Side-chain swaps in a minibinder against a phage tail assembly chaperone

The target, a Bacillota phage tail assembly chaperone (possibly one domain of it): MSDLNKEDVLAFEGDLLQGLLQAGEDAQSETVSITIQRKGKTYFAFRIRPLTEQEYNEAAEKATTYERNRQLGVRIPQSRDDALFRSLLIYKATVDEDRQKLWNNKAAWQHFNVLSGPDLIDRVLLPGEKLAVVGKIDELSGYGTDLEETAKNSSRPEDGQPSSTTSSSESA

The starting binder, 67 residues long: SHLSREERRERKIKSLLKEMDRLIKEIIKFPGDLIAKNPKYKTVDRNLMRKHVREVKKKAKEKIEAA

Modelled complex:
């Protein structure tokens, strides 16, 4: 192991680069479809994608209430509106085509007397549905994985891993 | 006694430093309840806290230099 020759080292580095690039491409392109269904009635569906840390930070900042400090001219965070935070995450994670058709639908805004996509989300989705969608967003974005304790997952160490999970999950 | 220009400047700088310190202490406490409620987002909450600490330090420095 410690006696790798130069060509083995170069091949290893090429495999590392391939893995790096594939991870970045998958993080930008993987989507899951969410269907909103209640008591057997299907209302609509939309696709979500992973969010970046910057996108989570932006949603958190926008959901934060501030108070102005006049002596220094700065805003000081006071509280977080969790319902708005969840609606912002759903809004940001919805793929652009679906966001325009659903959350930015101006006829829907007029019907519900709202002025933004996140406000429409709050009026259309039930609280439990918002929590479930955010849970899927978090899962796609890698939350719940503890890489410091295991290489592949933090919640199923004995089940074999990855199982590629399977199955595709999909459907979504 | 009568306050000179330099004494007024010194009082202003002390007041700005005191307010900066007070605000930083307040901002550092902000994420505690959020993290306790949802620990998976602890990095998001800490990033926001750090951003505001930097803003307070930046603005205090600017005002001290202008004093």
């Amino acid at each position: 192991m410690s006696d790798l020759n130069k060509e083995d080292v170069l091949a290893f580095e090429g495999d590392l680069l391939q893995g790096l690039l594939q991870a970045g491409e998958d993080a930008q392109s993987e989507t899951v479809s969410i269907t909103i269904q209640r008591k057997g009635k299907t209302y609509f569906a939309f696709r979500i994608r992973p969010l970046t840390e910057q996108e989570y930070n932006e949603a958190a900042e926008k959901a934060t209430t501030y108070e102005r400090n006049r002596q220094l001219g700065v805003r000081i965070p006071q509280s977080r509106d969790d319902a708005l935070f969840r609606s912002l995450l759903i809004y940001k994670a919805t793929v652009d085509e679906d966001r325009q058709k659903l959350w930015n639908n101006k006829a829907a805004w007029q019907h519900f007397n709202v002025l933004s996509g996140p406000d429409l989300i709050d009026r259309v989705l039930l609280p439990g549905e918002k929590l479930a969608v955010v849970g899927k967003i978090d899962e796609l974005s890698g939350y719940g994985t503890d890489l410091e304790e295991t290489a592949k997952n933090s919640s199923r160490p004995e089940d074999g891993q990855p199982s590629s999970t399977t199955s595709s999950s999909e459907s979504a | 006694s009568h306050l000179s220009r330099e004494e007024r400047r010194e009082r202003k700088i002390k007041s700005l430093l005191k307010e900066m310190d007070r605000l930083i202490k307040e901002i550092i406490k902000f994420p505690g309840d959020l993290i306790a409620k949802n620990p998976k987002y602890k990095t998001v909450d800490r990033n926001l806290m750090r951003k505001h600490v930097r803003e307070v330090k930046k603005k205090a420095k600017e005002k001290i230099e202008a004093a």

The target's site combined a helical face (including E53, Y56, N57, A60, E61, F85 and D138) with strands and a loop running from T64 to R80. The binder lay across it with two helices and their connecting loop. All structures and binding effects here are a model's estimates, and none were measured. Swaps refer to binder residues, and each trial was compared with the template, the best design up to that point.

Trial 1 made L16M and K51F, and predicted binding was weaker. M16 in the first helix packed on target L72, which leucine had only grazed. In the second helix, K51 had formed a salt bridge with target E61, while F51 found no steady partner. An unpaired greasy ring beside an acid may have been the liability.

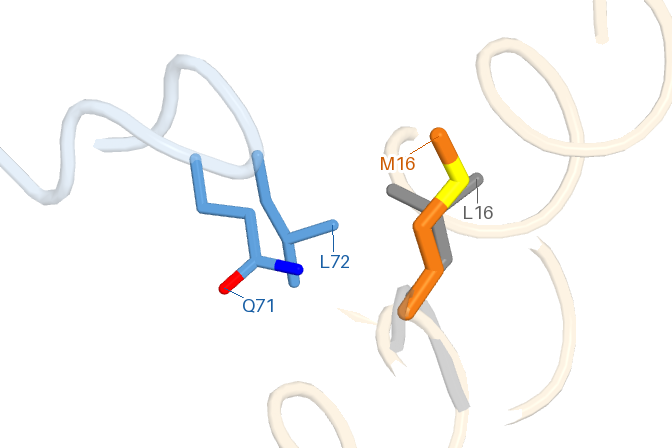
L16M beside target Q71 and L72, with the old side chain gray, the new one orange and target residues blue. Throughout, dashed lines are the polar contacts of just the one model drawn; only those that persist from model to model count as bonds in the text.

Trial 2 tried I27H and L48R, which made predicted binding far weaker. I27 had rested on target I76 and L48 on target E61, but the variant could not be placed reliably. Polar groups may have disrupted that packing, though there were no trustworthy new contacts to check.

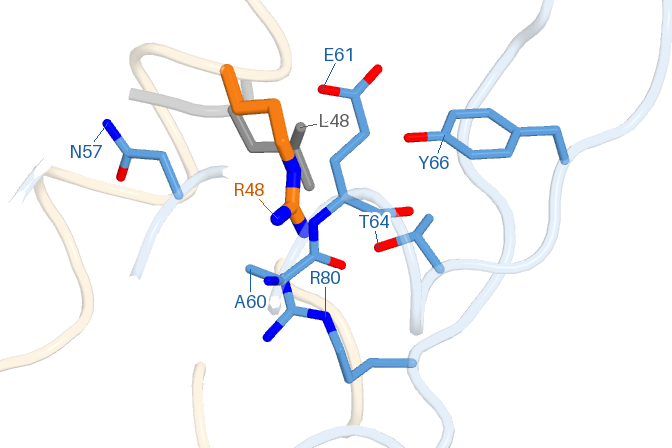
L48R laid onto the template's pose, near target A60, E61 and R80.

Trial 3 combined P31A and H52Y, and predicted binding grew stronger. Y52 kept histidine's hydrogen bond to target Y66 and its packing on Y66 and P77, while binder L48 gained target A60. Neither residue at 31 made steady contact. The larger ring may have fitted better, or removing proline may have steadied the first helix. This became the template.

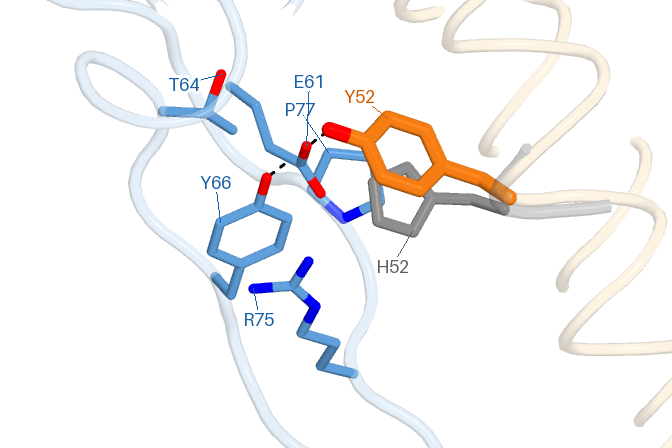
H52Y with target Y66, R75 and P77.

Trial 4, E19L with D45S, left predicted binding about the same. L19 still packed on target Q71 and L72 but could not hydrogen bond to N69, and S45 gave up the salt bridge to target R80. New contacts, including binder N47 with target N57, may have compensated. The template stayed.

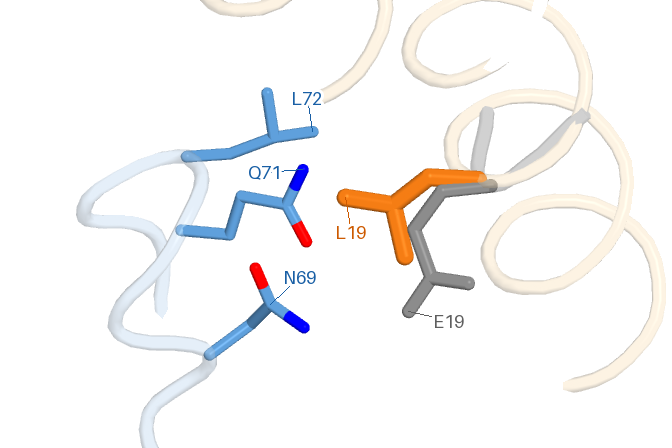
E19L beside target N69, Q71 and L72.

Trial 5 brought D45E and K59A, both in the second helix, and gave stronger predicted binding. E45 kept the salt bridge to target R80, and A59 packed on target V74 as lysine had. Binder N47 gained a hydrogen bond to target N57 and Y52 reached R75, although I27 left I76. Glutamate's longer reach and better helix propensity could have helped, as could removing a positive charge near R75. Both swaps entered the template.

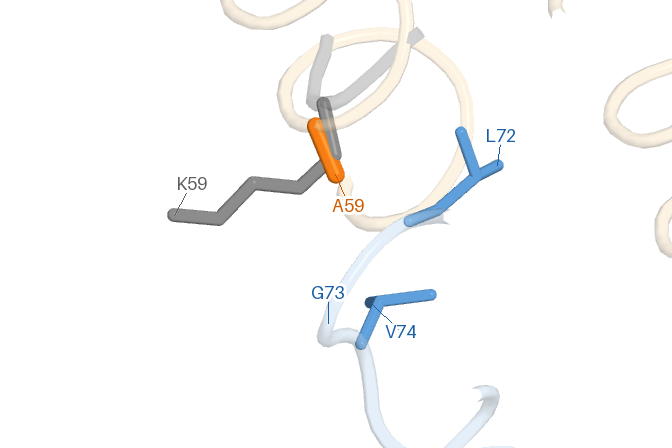
K59A next to target L72, G73 and V74.

With E19D and T43N in trial 6, predicted binding hardly moved. The shorter D19 hydrogen bonded to target Q71 instead of N69, and position 43 only brushed target E53 either way. Neither swap was kept.

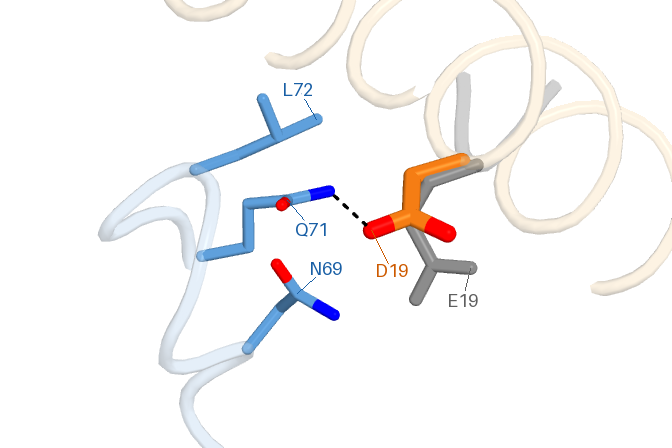
E19D with target N69, Q71 and L72.

Trial 7 introduced L34P and E55D, and predicted binding weakened. P34 lost leucine's packing on target R80, and D55 lost glutamate's salt bridge to target R75. Proline may have distorted the first helix, and aspartate was presumably too short to reach the arginine.

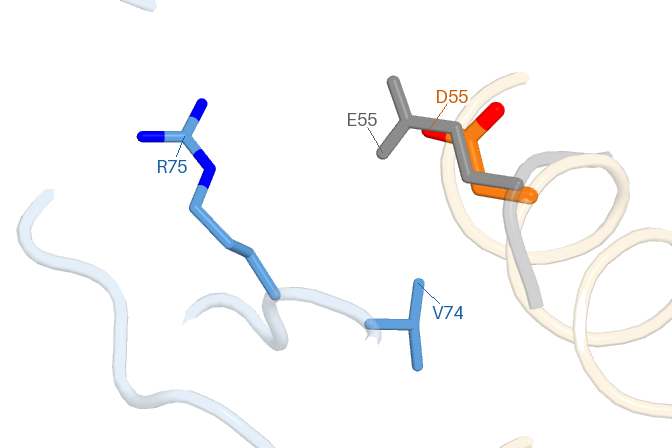
E55D near target V74 and R75.

Trial 8 paired E26I with V56L, with essentially no change in predicted binding. I26 surrendered the hydrogen bond to target Q78 and barely reached I76. L56 only skimmed target L72 and V74, whereas valine had packed on V74. The template stood.

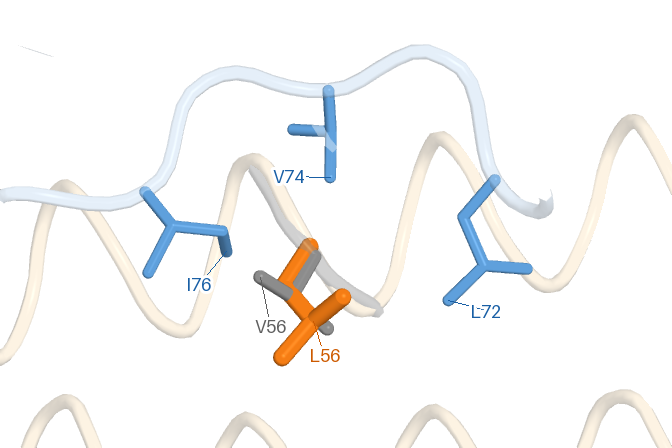
V56L beside target L72, V74 and I76.

Trial 9 made E45W and L48V, and predicted binding was much weaker. W45 packed on target A60, R80 and F85 but had no charge to pair with R80. V48 kept target E61 and lost A60. Since serine had been tolerated at 45, the lost salt bridge alone seems an unlikely cause; tryptophan's bulk or valine's poorer fit may have mattered more.

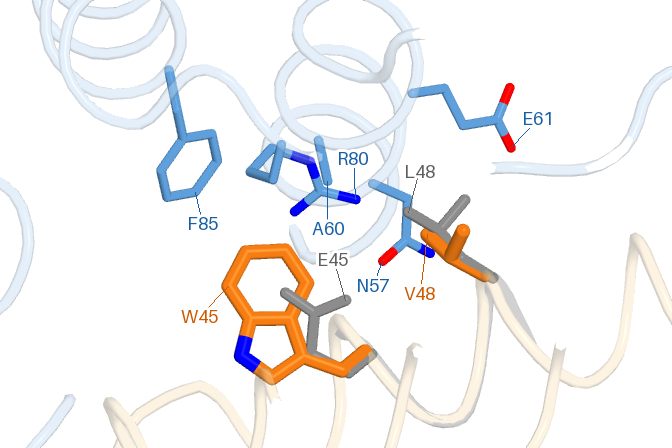
L48V and E45W among target A60, E61, R80 and F85.

S15L and E26F, in trial 10, left predicted binding roughly level and were not adopted. L15 lost serine's hydrogen bond to target Q71, while F26 traded the bond to target Q78 for packing on I76. Neither bond appeared essential.

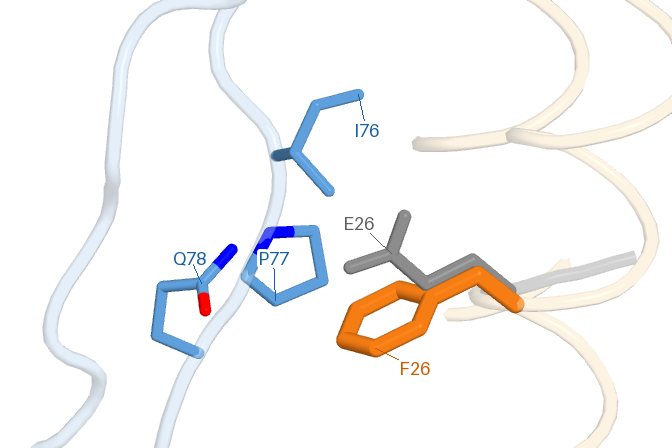
E26F alongside target I76, P77 and Q78.

Trial 11 tested S15T and E19N, and predicted binding held steady. T15 had no lasting contact, but N19 hydrogen bonded to target Q71 instead of N69, perhaps standing in for the serine. The template was retained.

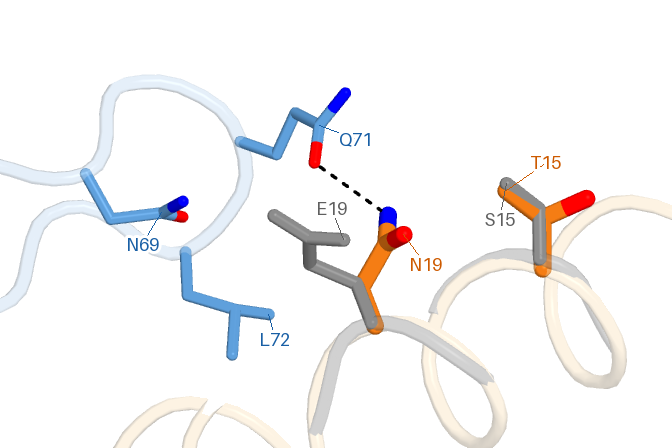
E19N and S15T near target N69, Q71 and L72.

In trial 12, L34A and V56L produced similar predicted binding, leaving the template in place. A34 lost target R80, which binder F30 picked up, and L56 again sat loosely by target V74. This suggested that trial 7's setback came from proline itself or from E55D, more than from losing leucine.

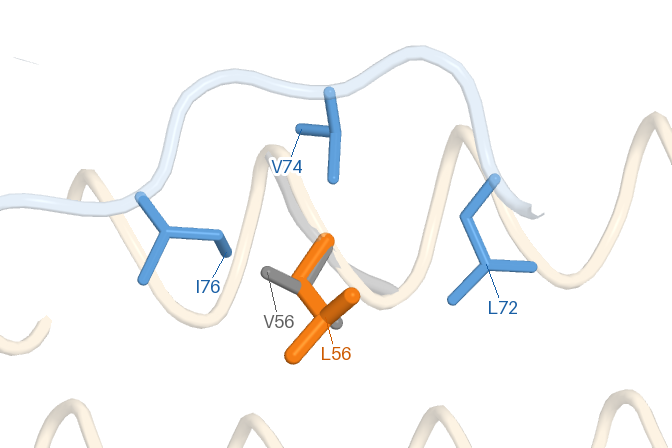
V56L with target L72, V74 and I76.

Trial 13 used N47Y and K51Q, with little effect on predicted binding, and neither was kept. Y47 packed on target N57 but lost asparagine's hydrogen bonds to E53 and N57. Q51 dropped both the salt bridge to target E61 and a close approach to the like-charged R75, effects that may have cancelled.

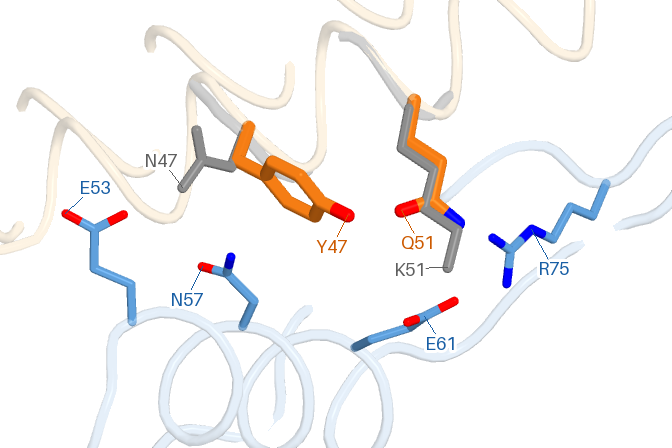
N47Y and K51Q facing target E53, N57, E61 and R75.

Predicted binding was also about even for trial 14's K37H and N47T. At the end of the first helix, H37 replaced a salt bridge to target D82 with a hydrogen bond. T47 lost asparagine's bonds and merely grazed target N57, so those bonds seemed dispensable. The template carried on.

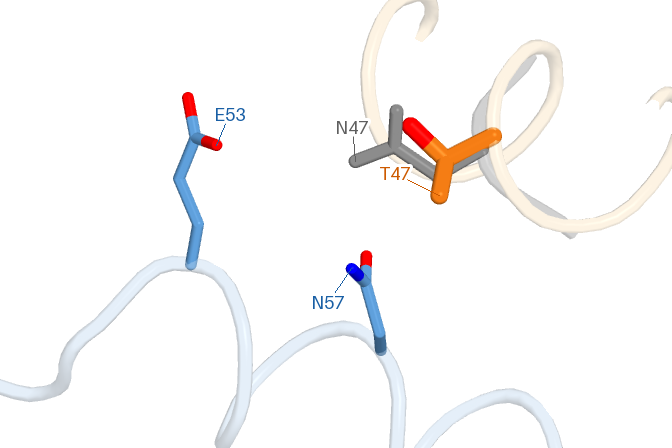
N47T near target E53 and N57.

Trial 15 made L23F and E26K, giving weaker predicted binding. F23 touched target N69, L72 and I76 just as leucine had, while K26 lost target Q78 and barely reached E67. Earlier swaps had shed that bond harmlessly, so crowding by the ring or the reversed charge was a likelier cause.

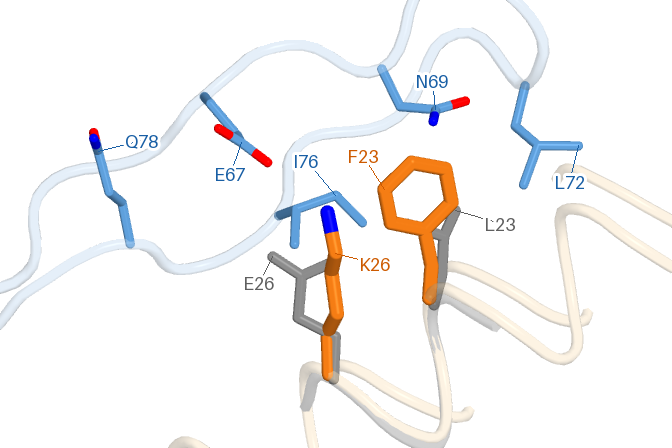
L23F and E26K with target E67, N69, L72, I76 and Q78.

Trial 16 combined L23A and L48I, and the model again predicted weaker binding. A23 scarcely reached target N69, L72 and I76, whereas I48 kept leucine's contacts with target A60 and E61. An underfilled patch at 23 was the simplest reading, though isoleucine's branching could have contributed.

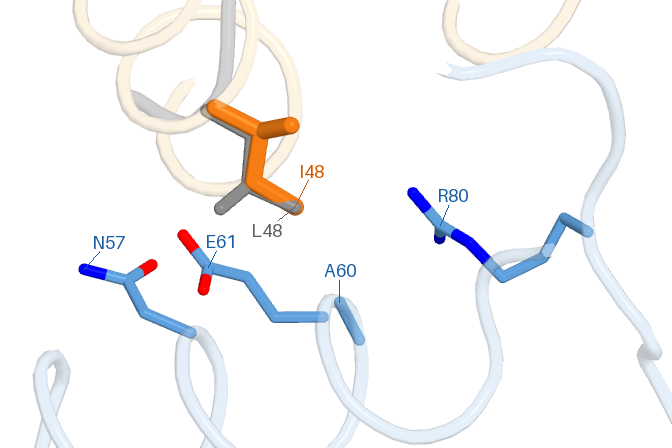
L48I beside target A60 and E61.

Trial 17 tried K40N and Y52F, and predicted binding came out weaker. In the binder's loop, N40 lost lysine's salt bridge to target D138 and its packing on D138 and Y143. F52 still packed on target Y66 and P77, but lost R75 and, lacking a hydroxyl, the hydrogen bond to Y66. Either loss could have been responsible.

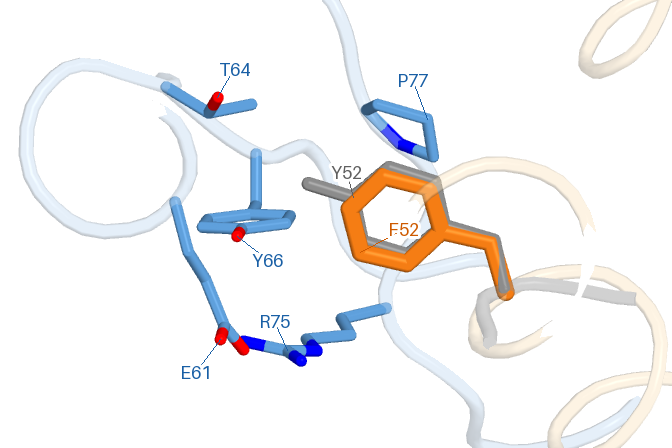
Y52F with target Y66, R75 and P77.

The best design overall came from trial 5, carrying P31A, D45E, H52Y and K59A. Its interface was modelled confidently, and its predicted binding was far stronger than the starting binder's.

Its sequence: SHLSREERRERKIKSLLKEMDRLIKEIIKFAGDLIAKNPKYKTVERNLMRKYVREVKKAAKEKIEAA

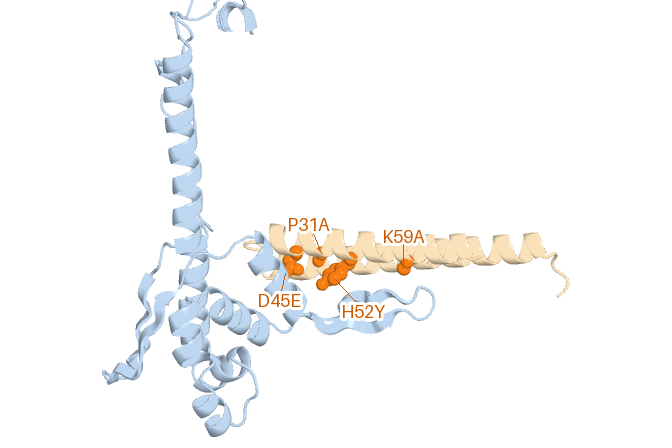
The final complex, with the target pale blue, the binder pale orange and the changed side chains as orange spheres.

Because swaps came in pairs, single-residue preferences remain inferences. The predictions favored leucine at binder 23, against target N69, L72 and I76, and at binder 48, against target A60 and E61. They favored a ring able to hydrogen bond at 52, with tyrosine meeting target Y66 and P77, along with alanine at 31 and 59. The best design also paired binder K40, E45 and E55 with target D138, R80 and R75, respectively. Binder F30 lay on target P77 to S79, and binder Y41 on target Y56, F85, D138 and Y143, but neither was varied.

Binder positions 15, 19, 37, 43, 47 and 56 tolerated the alternatives tried, as did 26 with hydrophobic residues. The predictions argued against replacing either central leucine, and cast suspicion on proline at 34, tryptophan at 45, phenylalanine at 51, histidine at 27, lysine at 26, and stripping the polar contacts from 40, 52 and 55.